# Side-chain requirements for a nanobody against a DUF4286 family protein

The target is a DUF4286 family protein from Bacteroidales.

Target sequence: MSNFVTVMIIYNTTFHVSDEVERMFLDYIRLQYVPMATADGIMNNPILTRVMGSAHDGGMSYALQMQAESVKELQKWCLGTGKTLSARISTHFGNSVVGFTTMMDVIDIK

Starting nanobody, numbered sequentially along the chain: QVQLQESGGGLVQAGGSLRLSCAASGRTSSIFNMGWYRQAPGKERELVATITRSGITDYADSVRGRFTIARDNAKNTVYLQMNSLNPEDTAVYYCNAFDFDSGSMTYGDYWGQGTQVTVSS

This is the structural model for those sequences.
């Protein structure tokens, strides 16, 4: 009998990043975005990936995935930290970085 | 904008049951999570139960096993079946909806006006 019923949520943001800001964007994600996003322990296990075959319009797509264990805590994160981080991306990069976020619940396939 | 309308509250004797309903209208396609919170006089609003569009549920420990949340996505309606009610369940019950627009990355947090549940001994 499990002592926990853990609900796993994947929070994925795909960023399309113009070539002109690519290095600055990747440095920002690693050094500022991810540390802030994970500081309160709600969002964990960050993974940054480059989307293969996504080169177009002078840019490339990157996906940042993070995990949350509770819908309630994820909702709280979204209304606070997540909102601040979204605003900071827009302020820092303008239209050179555009993002699209999906929230996905993990389905057991075993 | 999302509008929420609760129904199903009332007076019931201890040990009885009630079923609350909350119908969502407006821009409902982006609603991620819906649920119920309650507030007794002099107390803070507390979580009772939530359910995501995909059916993931969460319950307060005090109601687990007695209350069941369910969702009808076609009607954009959530239900709270409350069984084995006791006087400590007396409160105003509020419906909550949380939405998220993936393209604009904006969040909405919507609340109903509440429905009274009173459990007498």
């Amino acid at each position: 009998m499990s002592n926990f019923v853990t609900v796993m949520i994947i929070y994925n943001t795909t960023f399309h990043v113009s070539d002109e800001v690519e290095r600055m964007f990747l440095d920002y994600i690693r050094l500022q975005y991810v540390p802030m996003a994970t500081a309160d322990g709600i969002m964990n296990n960050p993974i940054l990936t480059r989307v293969m075959g996504s080169a177009h319009d002078g840019g490339m797509s990157y996906a940042l995935q993070m995990q949350a264990e509770s819908v309630k805590e994820l909702q709280k994160w979204c209304l606070g930290t997540g909102k601040t981080l979204s605003a900071r991306i827009s302020t820092h990069f303008g239209n050179s970085v555009v993002g699209f976020t999906t929230m996905m619940d993990v389905i057991d396939i075993k | 904008q999302v509008q929420l309308q609760e129904s199903g509250g009332g007076l019931v004797q201890a040990g009885g049951s009630l079923r609350l309903s909350c119908a969502a209208s407006g821009r409902t396609s982006s609603i991620f999570n819906m649920g119920w919170y309650r507030q007794a006089p002099g107390k803070e609003r507390e979580l009772v139960a939530t359910i995501t569009r995909s059916g993931i549920t969460d319950y307060a420990d005090s109601v687990r096993g007695r209350f069941t949340i369910a969702r009808d996505n076609a009607k954009n309606t959530v239900y709270l079946q409350m069984n084995s009610l006791n006087p400590e369940d007396t409160a105003v019950y509020y419906c909550n909806a949380f939405d998220f627009d993936s393209g604009s990355m904006t969040y909405g947090d919507y609340w109903g006006q509440g429905t009274q549940v009173t459990v007498s001994s």

All structures and binding outcomes described here are computational predictions, not measurements.

## Step 1: D109P

The swap D109P puts proline in the binder's CDR3. What the aspartate touches is unknown, because the starting design cannot be placed reliably on the target. The variant ranks lower and is dropped. Its placement is also uncertain, so contacts cannot explain the result.

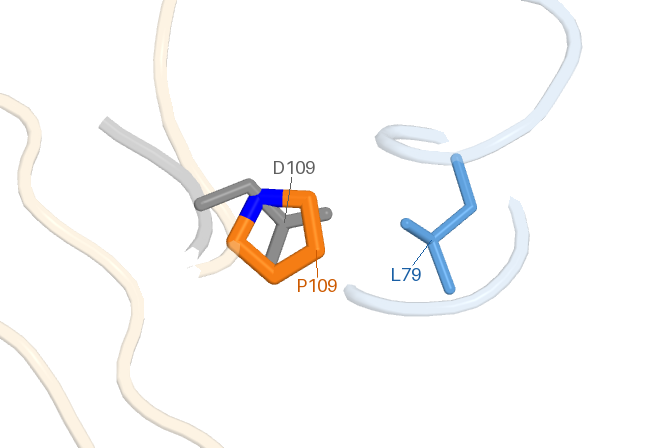
D109P near target L79, with the old binder overlaid on the new pose (old side chain gray, new one orange, target residues blue). Each close-up shows one of several predicted models, with close polar atoms joined by dashes; the text counts only contacts that most of the models share.

## Step 2: N33D+Y107I+D109Y

This step combines N33D in CDR1 with Y107I+D109Y in CDR3, none of whose original residues has an assignable partner. The combination ranks below the starting design, which remains the incumbent. No dependable pose emerges, and the effects of the three swaps cannot be separated.

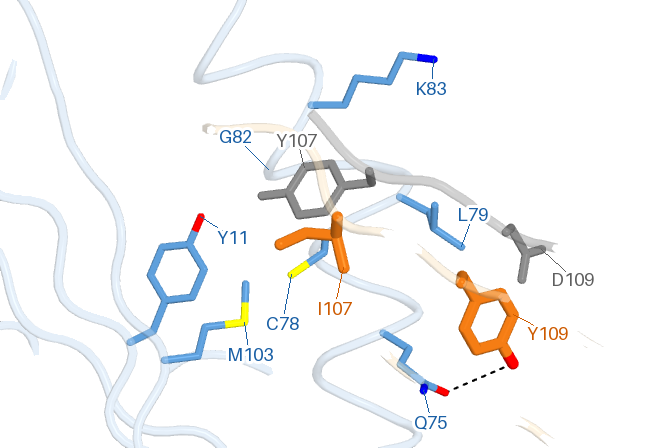
Y107I+D109Y beside target Y11, Q75, C78, L79 and M103.

## Step 3: Y107F

Y107F removes the hydroxyl from a CDR3 tyrosine whose contacts are undefined. The ranking hardly moves, and the swap is not kept. The variant does have a defined pose, with the phenylalanine against target C78 and M103. These sulfur-containing side chains are plausible partners for an aromatic ring, although the contact brings no clear gain here.

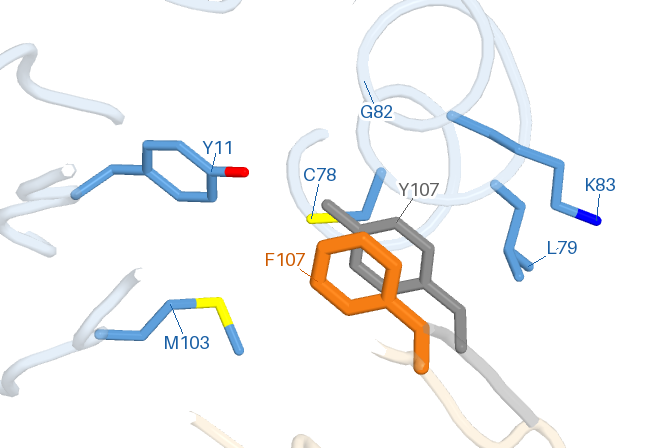
Y107F among target Y11, C78, G82 and M103.

## Step 4: F98G

F98G strips the side chain from another CDR3 aromatic, again with no known partners. The result ranks lower, leaving the incumbent unchanged. Neither design settles on the target, so lost hydrophobic surface and a looser loop are only possible explanations.

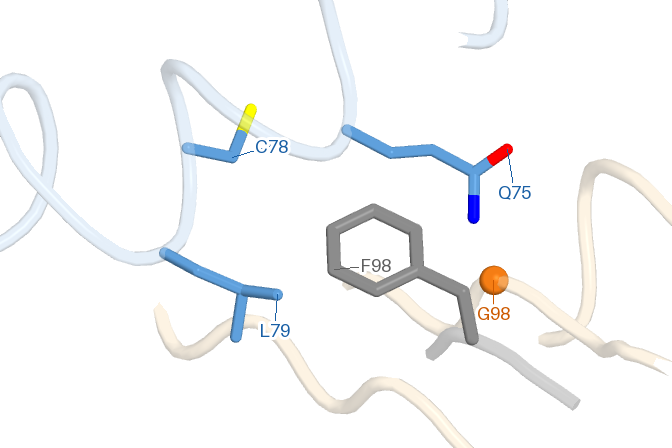
F98G beside target Q75, C78 and L79.

## Step 5: F100V

F100V exchanges a CDR3 phenylalanine of undetermined contacts for the smaller, branched valine. This variant ranks higher and becomes the incumbent. It takes a defined pose in which the valine rests on target M103. A compact hydrophobic group may fit against that methionine more easily than a broad, rigid ring.

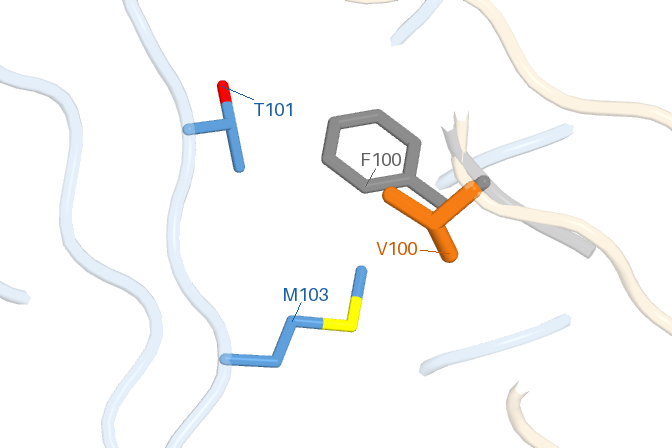
F100V next to target T101 and M103.

## Step 6: S102G

S102G trims a CDR3 serine that lies against target F100 and T101 and forms a backbone-to-backbone hydrogen bond with the latter. The design ranks higher, and the swap is carried forward.

Glycine gives up the packing but keeps the hydrogen bond. Elsewhere, binder F32 gains contact with target L74 and binder D109 bonds to target Q75, while binder M105 leaves target T13. Pairing with the target strand needs only backbone, and glycine's flexibility may let the loop achieve it with less strain.

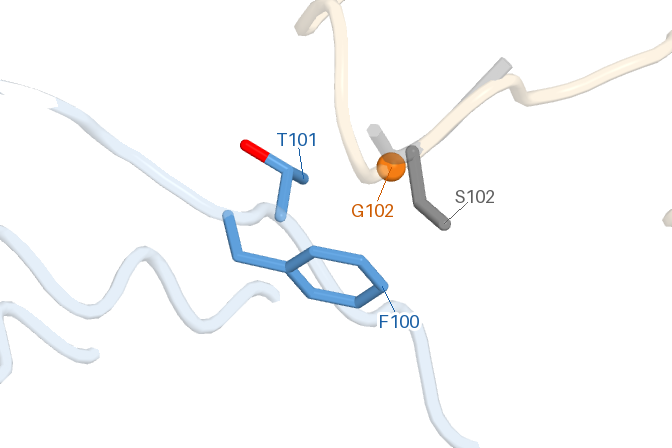
S102G alongside target F100 and T101.

## Step 7: F32G

In CDR1, F32G removes a ring that sits against target I9, L74 and M103. The variant ranks far lower and is discarded. It no longer has a reliable pose, which suggests that covering this hydrophobic patch helps anchor the nanobody.

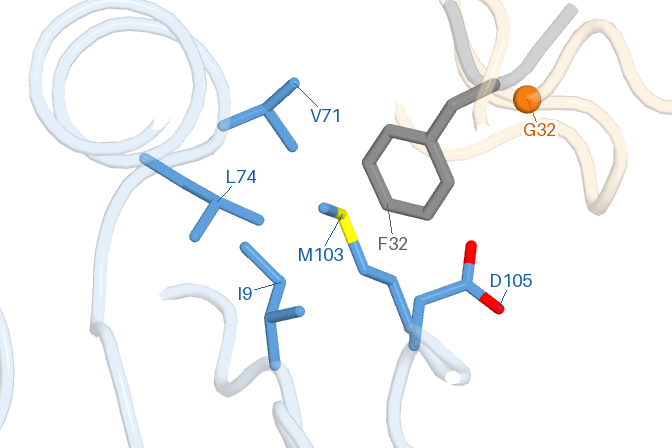
F32G with target I9, V71, L74 and M103.

## Step 8: F98R

F98R introduces arginine where the incumbent's phenylalanine contacts target Q75, C78 and L79. A much lower ranking follows, and phenylalanine stays. The predicted placement becomes uncertain, probably because a flexible, charged side chain replaces the ring poorly on this largely nonpolar stretch of helix. The decline with glycine in step 4 also fits a need for the ring.

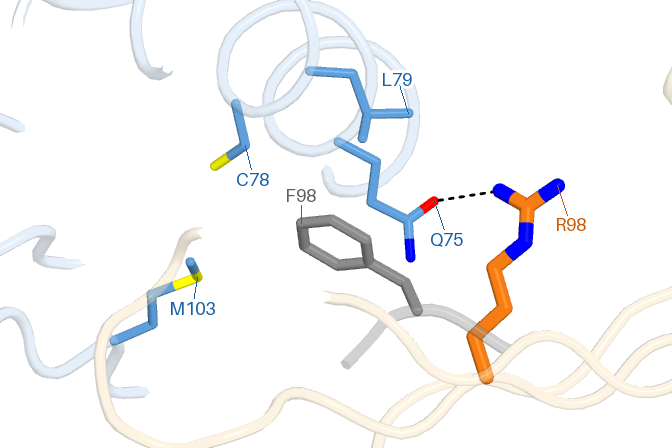
F98R facing target Q75, C78, L79 and M103.

## Step 9: Y107R

Y107R replaces a tyrosine that now hydrogen-bonds to target Y11 and lies over target C78 and G82. Against the incumbent, it ranks far lower and is rejected. No trustworthy pose remains. Glycine leaves a flat spot on a helix, and an aromatic ring likely covers target G82 better than a charged chain does.

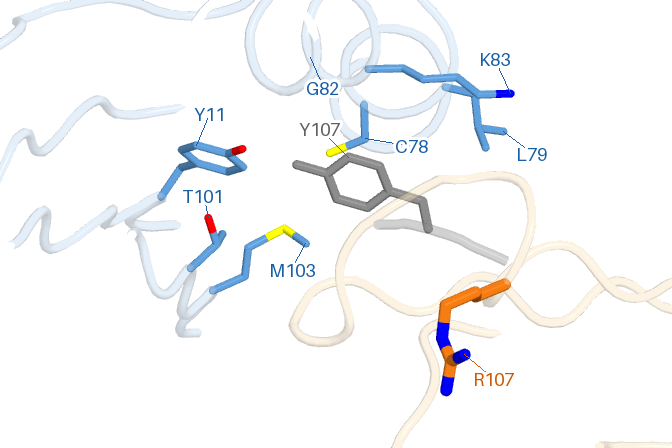
Y107R overlaid on the earlier design's pose, near target Y11, C78, G82 and K83.

## Step 10: V100M

V100M lengthens the binder side chain that touches target M103. The two designs rank about level, so valine is retained. Methionine reaches target T101 and T102 as well as M103, but binder F32 loses target L74 and binder D109 loses its bond to target Q75. Gains and losses may cancel, and the position appears to accept either nonaromatic hydrophobic residue.

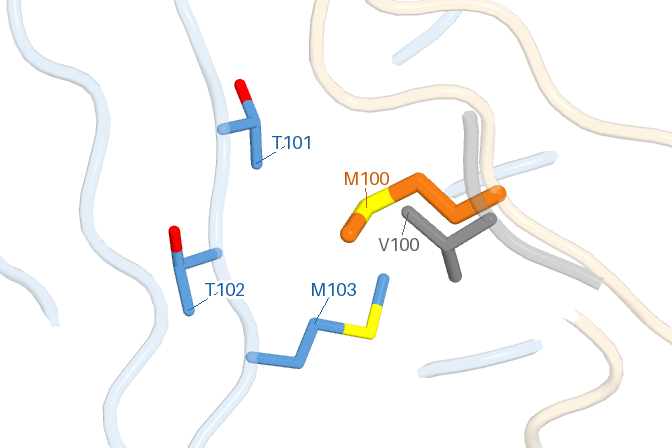
V100M beside target T101, T102 and M103.

## Step 11: G102A+G103W+Y107T

G102A+G103W+Y107T alters three CDR3 residues. Binder G102 pairs with the backbone of target T101, binder G103 grazes target G99 and F100, and binder Y107 engages target Y11, C78 and G82. The variant ranks far below the incumbent and is set aside. It cannot be placed with confidence. Enlarging the glycines could disturb the loop beside the strand, and threonine cannot cover what a ring does, but no single swap can be blamed.

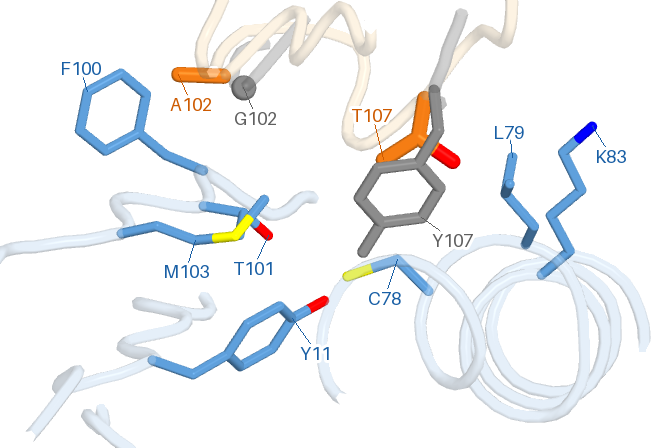
G102A+Y107T with target Y11, C78, F100, T101 and M103.

## Step 12: I56K+M105G+D109E

I56K+M105G+D109E spans CDR2 and CDR3. Binder I56 touches target V7 and D105, while binder M105 contacts target G99 and bonds through its backbone to target S86. Binder D109 bonds to target Q75 and leans on target L79.

Together the swaps rank much lower, and the incumbent stands. The pose is no longer defined. Losing two hydrophobic side chains is a plausible cause, though this step isolates none of the changes.

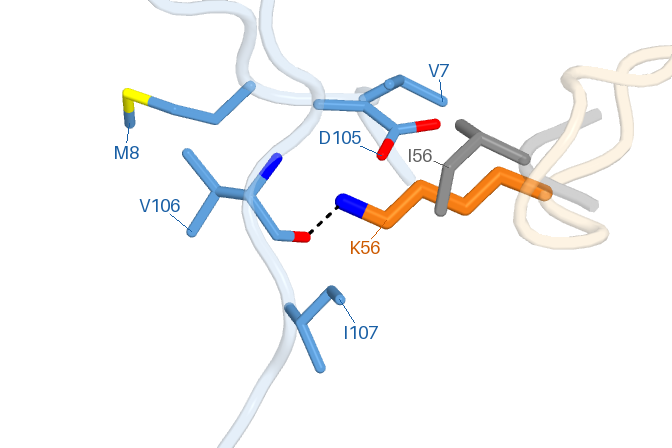
I56K near target V7, M8 and D105.

## Step 13: D58E+Y107F

D58E+Y107F extends a CDR2 aspartate that only brushes target S70, V71 and K72, and removes the hydroxyl of the tyrosine bonded to target Y11. The pair ranks higher and gives the new incumbent.

Binder E58 hydrogen-bonds to target S70 and the backbone of target K72. Binder F107 stays on target C78 and G82 and now meets target Y11 through packing. The contact of binder F32 with target L74 lapses, as does the bond from binder D109 to target Q75. Glutamate's longer reach may explain the gain, since Y107F alone is neutral in step 3, but that comparison involves a different background.

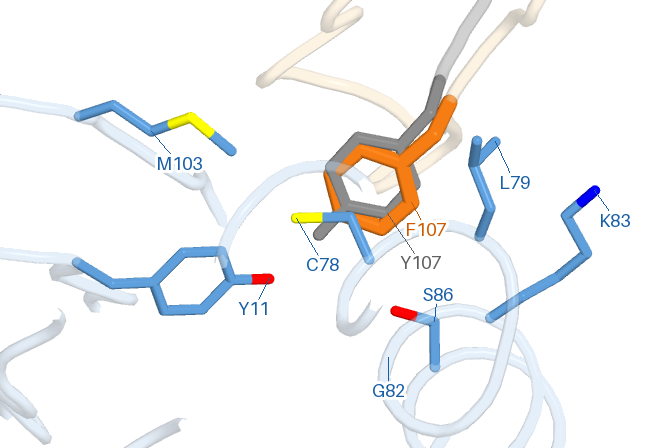
Y107F surrounded by target Y11, C78, G82, K83 and M103.

## Step 14: D109E

D109E adds one methylene to an aspartate that currently touches only target L79. The swap ranks higher and is kept. Glutamate preserves that contact and restores the hydrogen bond to target Q75, presumably because the longer chain reaches the amide more comfortably. This suggests that the decline in step 12 owes more to the other two swaps.

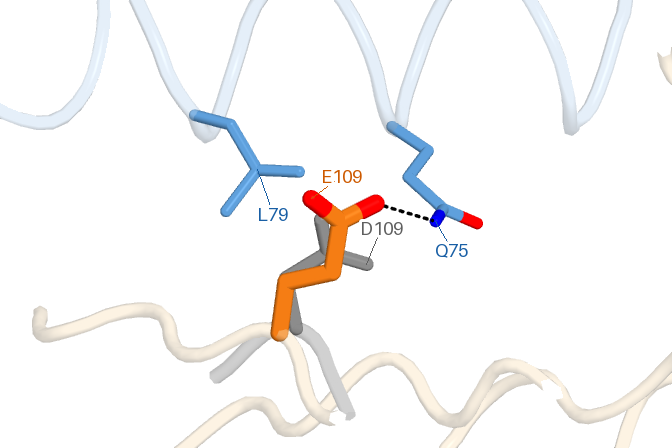
D109E next to target Q75 and L79.

## Step 15: T57A

T57A shortens a CDR2 threonine that has no persistent contact with the target. The ranking is essentially unchanged, and threonine remains. Alanine finds no lasting partner either, consistent with a side chain outside the interface.

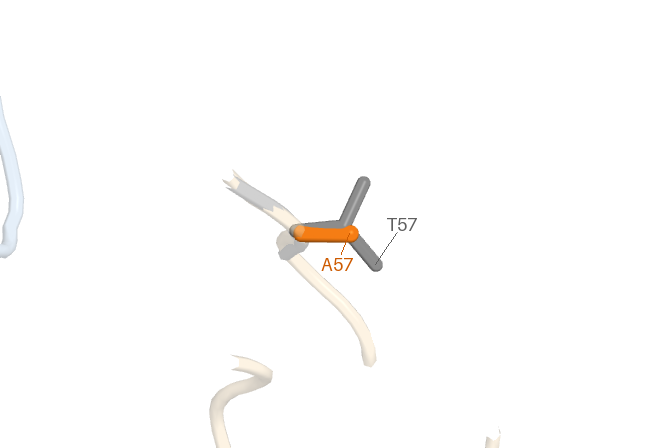
T57A, with no target residue near enough to be drawn.

## Step 16: I56L+D99E+G108Y

I56L+D99E+G108Y changes an isoleucine lying on target V7 and D105, a CDR3 aspartate with no stable target contact, and a CDR3 glycine that skims target L79. The combination ranks higher, and all three swaps are adopted.

Binder L56 keeps target V7 and trades target D105 for V71. Binder E99 still lacks a steady partner, and binder Y108 only skims target L79, but the backbone of binder F107 gains a hydrogen bond to target K83. A more hydrophobic setting for leucine or a small adjustment of CDR3 could be responsible, and the credit cannot be divided.

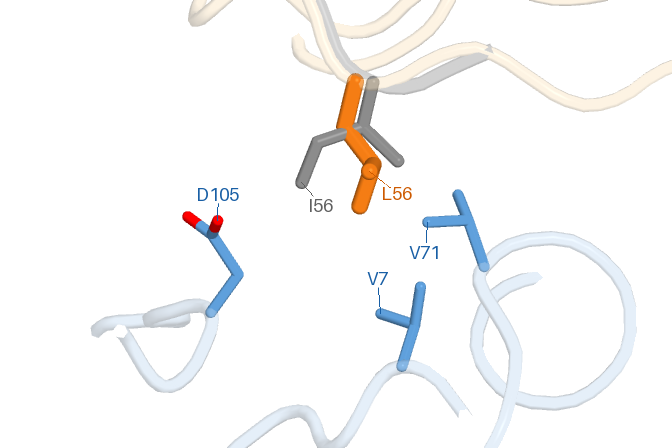
I56L beside target V7, V71 and D105.

## The resulting design

The best design carries I56L+D58E+D99E+F100V+S102G+Y107F+G108Y+D109E. It ranks far higher than the start and has a confidently predicted interface.

Final sequence: QVQLQESGGGLVQAGGSLRLSCAASGRTSSIFNMGWYRQAPGKERELVATITRSGLTEYADSVRGRFTIARDNAKNTVYLQMNSLNPEDTAVYYCNAFEVDGGSMTFYEYWGQGTQVTVSS

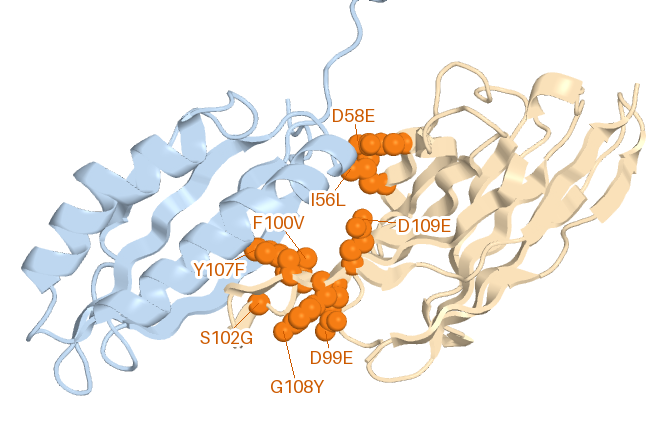
The final complex, with the target pale blue, the binder pale orange and side chains that differ from the start as orange spheres.

## What the predictions favor

The predictions favor three aromatic anchors on the binder: F32 on target M103, F98 on the helix at target Q75, C78 and L79, and F107 among target Y11, C78, G82, K83 and M103. Position 107 does not appear to need a hydroxyl. Along the target's strands, they favor valine or methionine at binder position 100 and glycine at 102, whose backbone pairs with target T101. Binder M105 covers target T13, F15 and G99, and binder L56 covers target V7 and V71, although neither position is tested alone.

For polar contacts, the higher-ranking designs use glutamate at binder positions 58 and 109, reaching the backbone of target V71 and K72 in the first case and target Q75 in the second. Binder N33 and N96 also hydrogen-bond to that glutamine.

The predictions argue against glycine at binder position 32 or 98, arginine at 98 or 107, and phenylalanine at 100. With less certainty, because the swaps come in groups, they also disfavor enlarging binder glycines 102 and 103 or giving up the hydrophobic side chains at 56 and 105.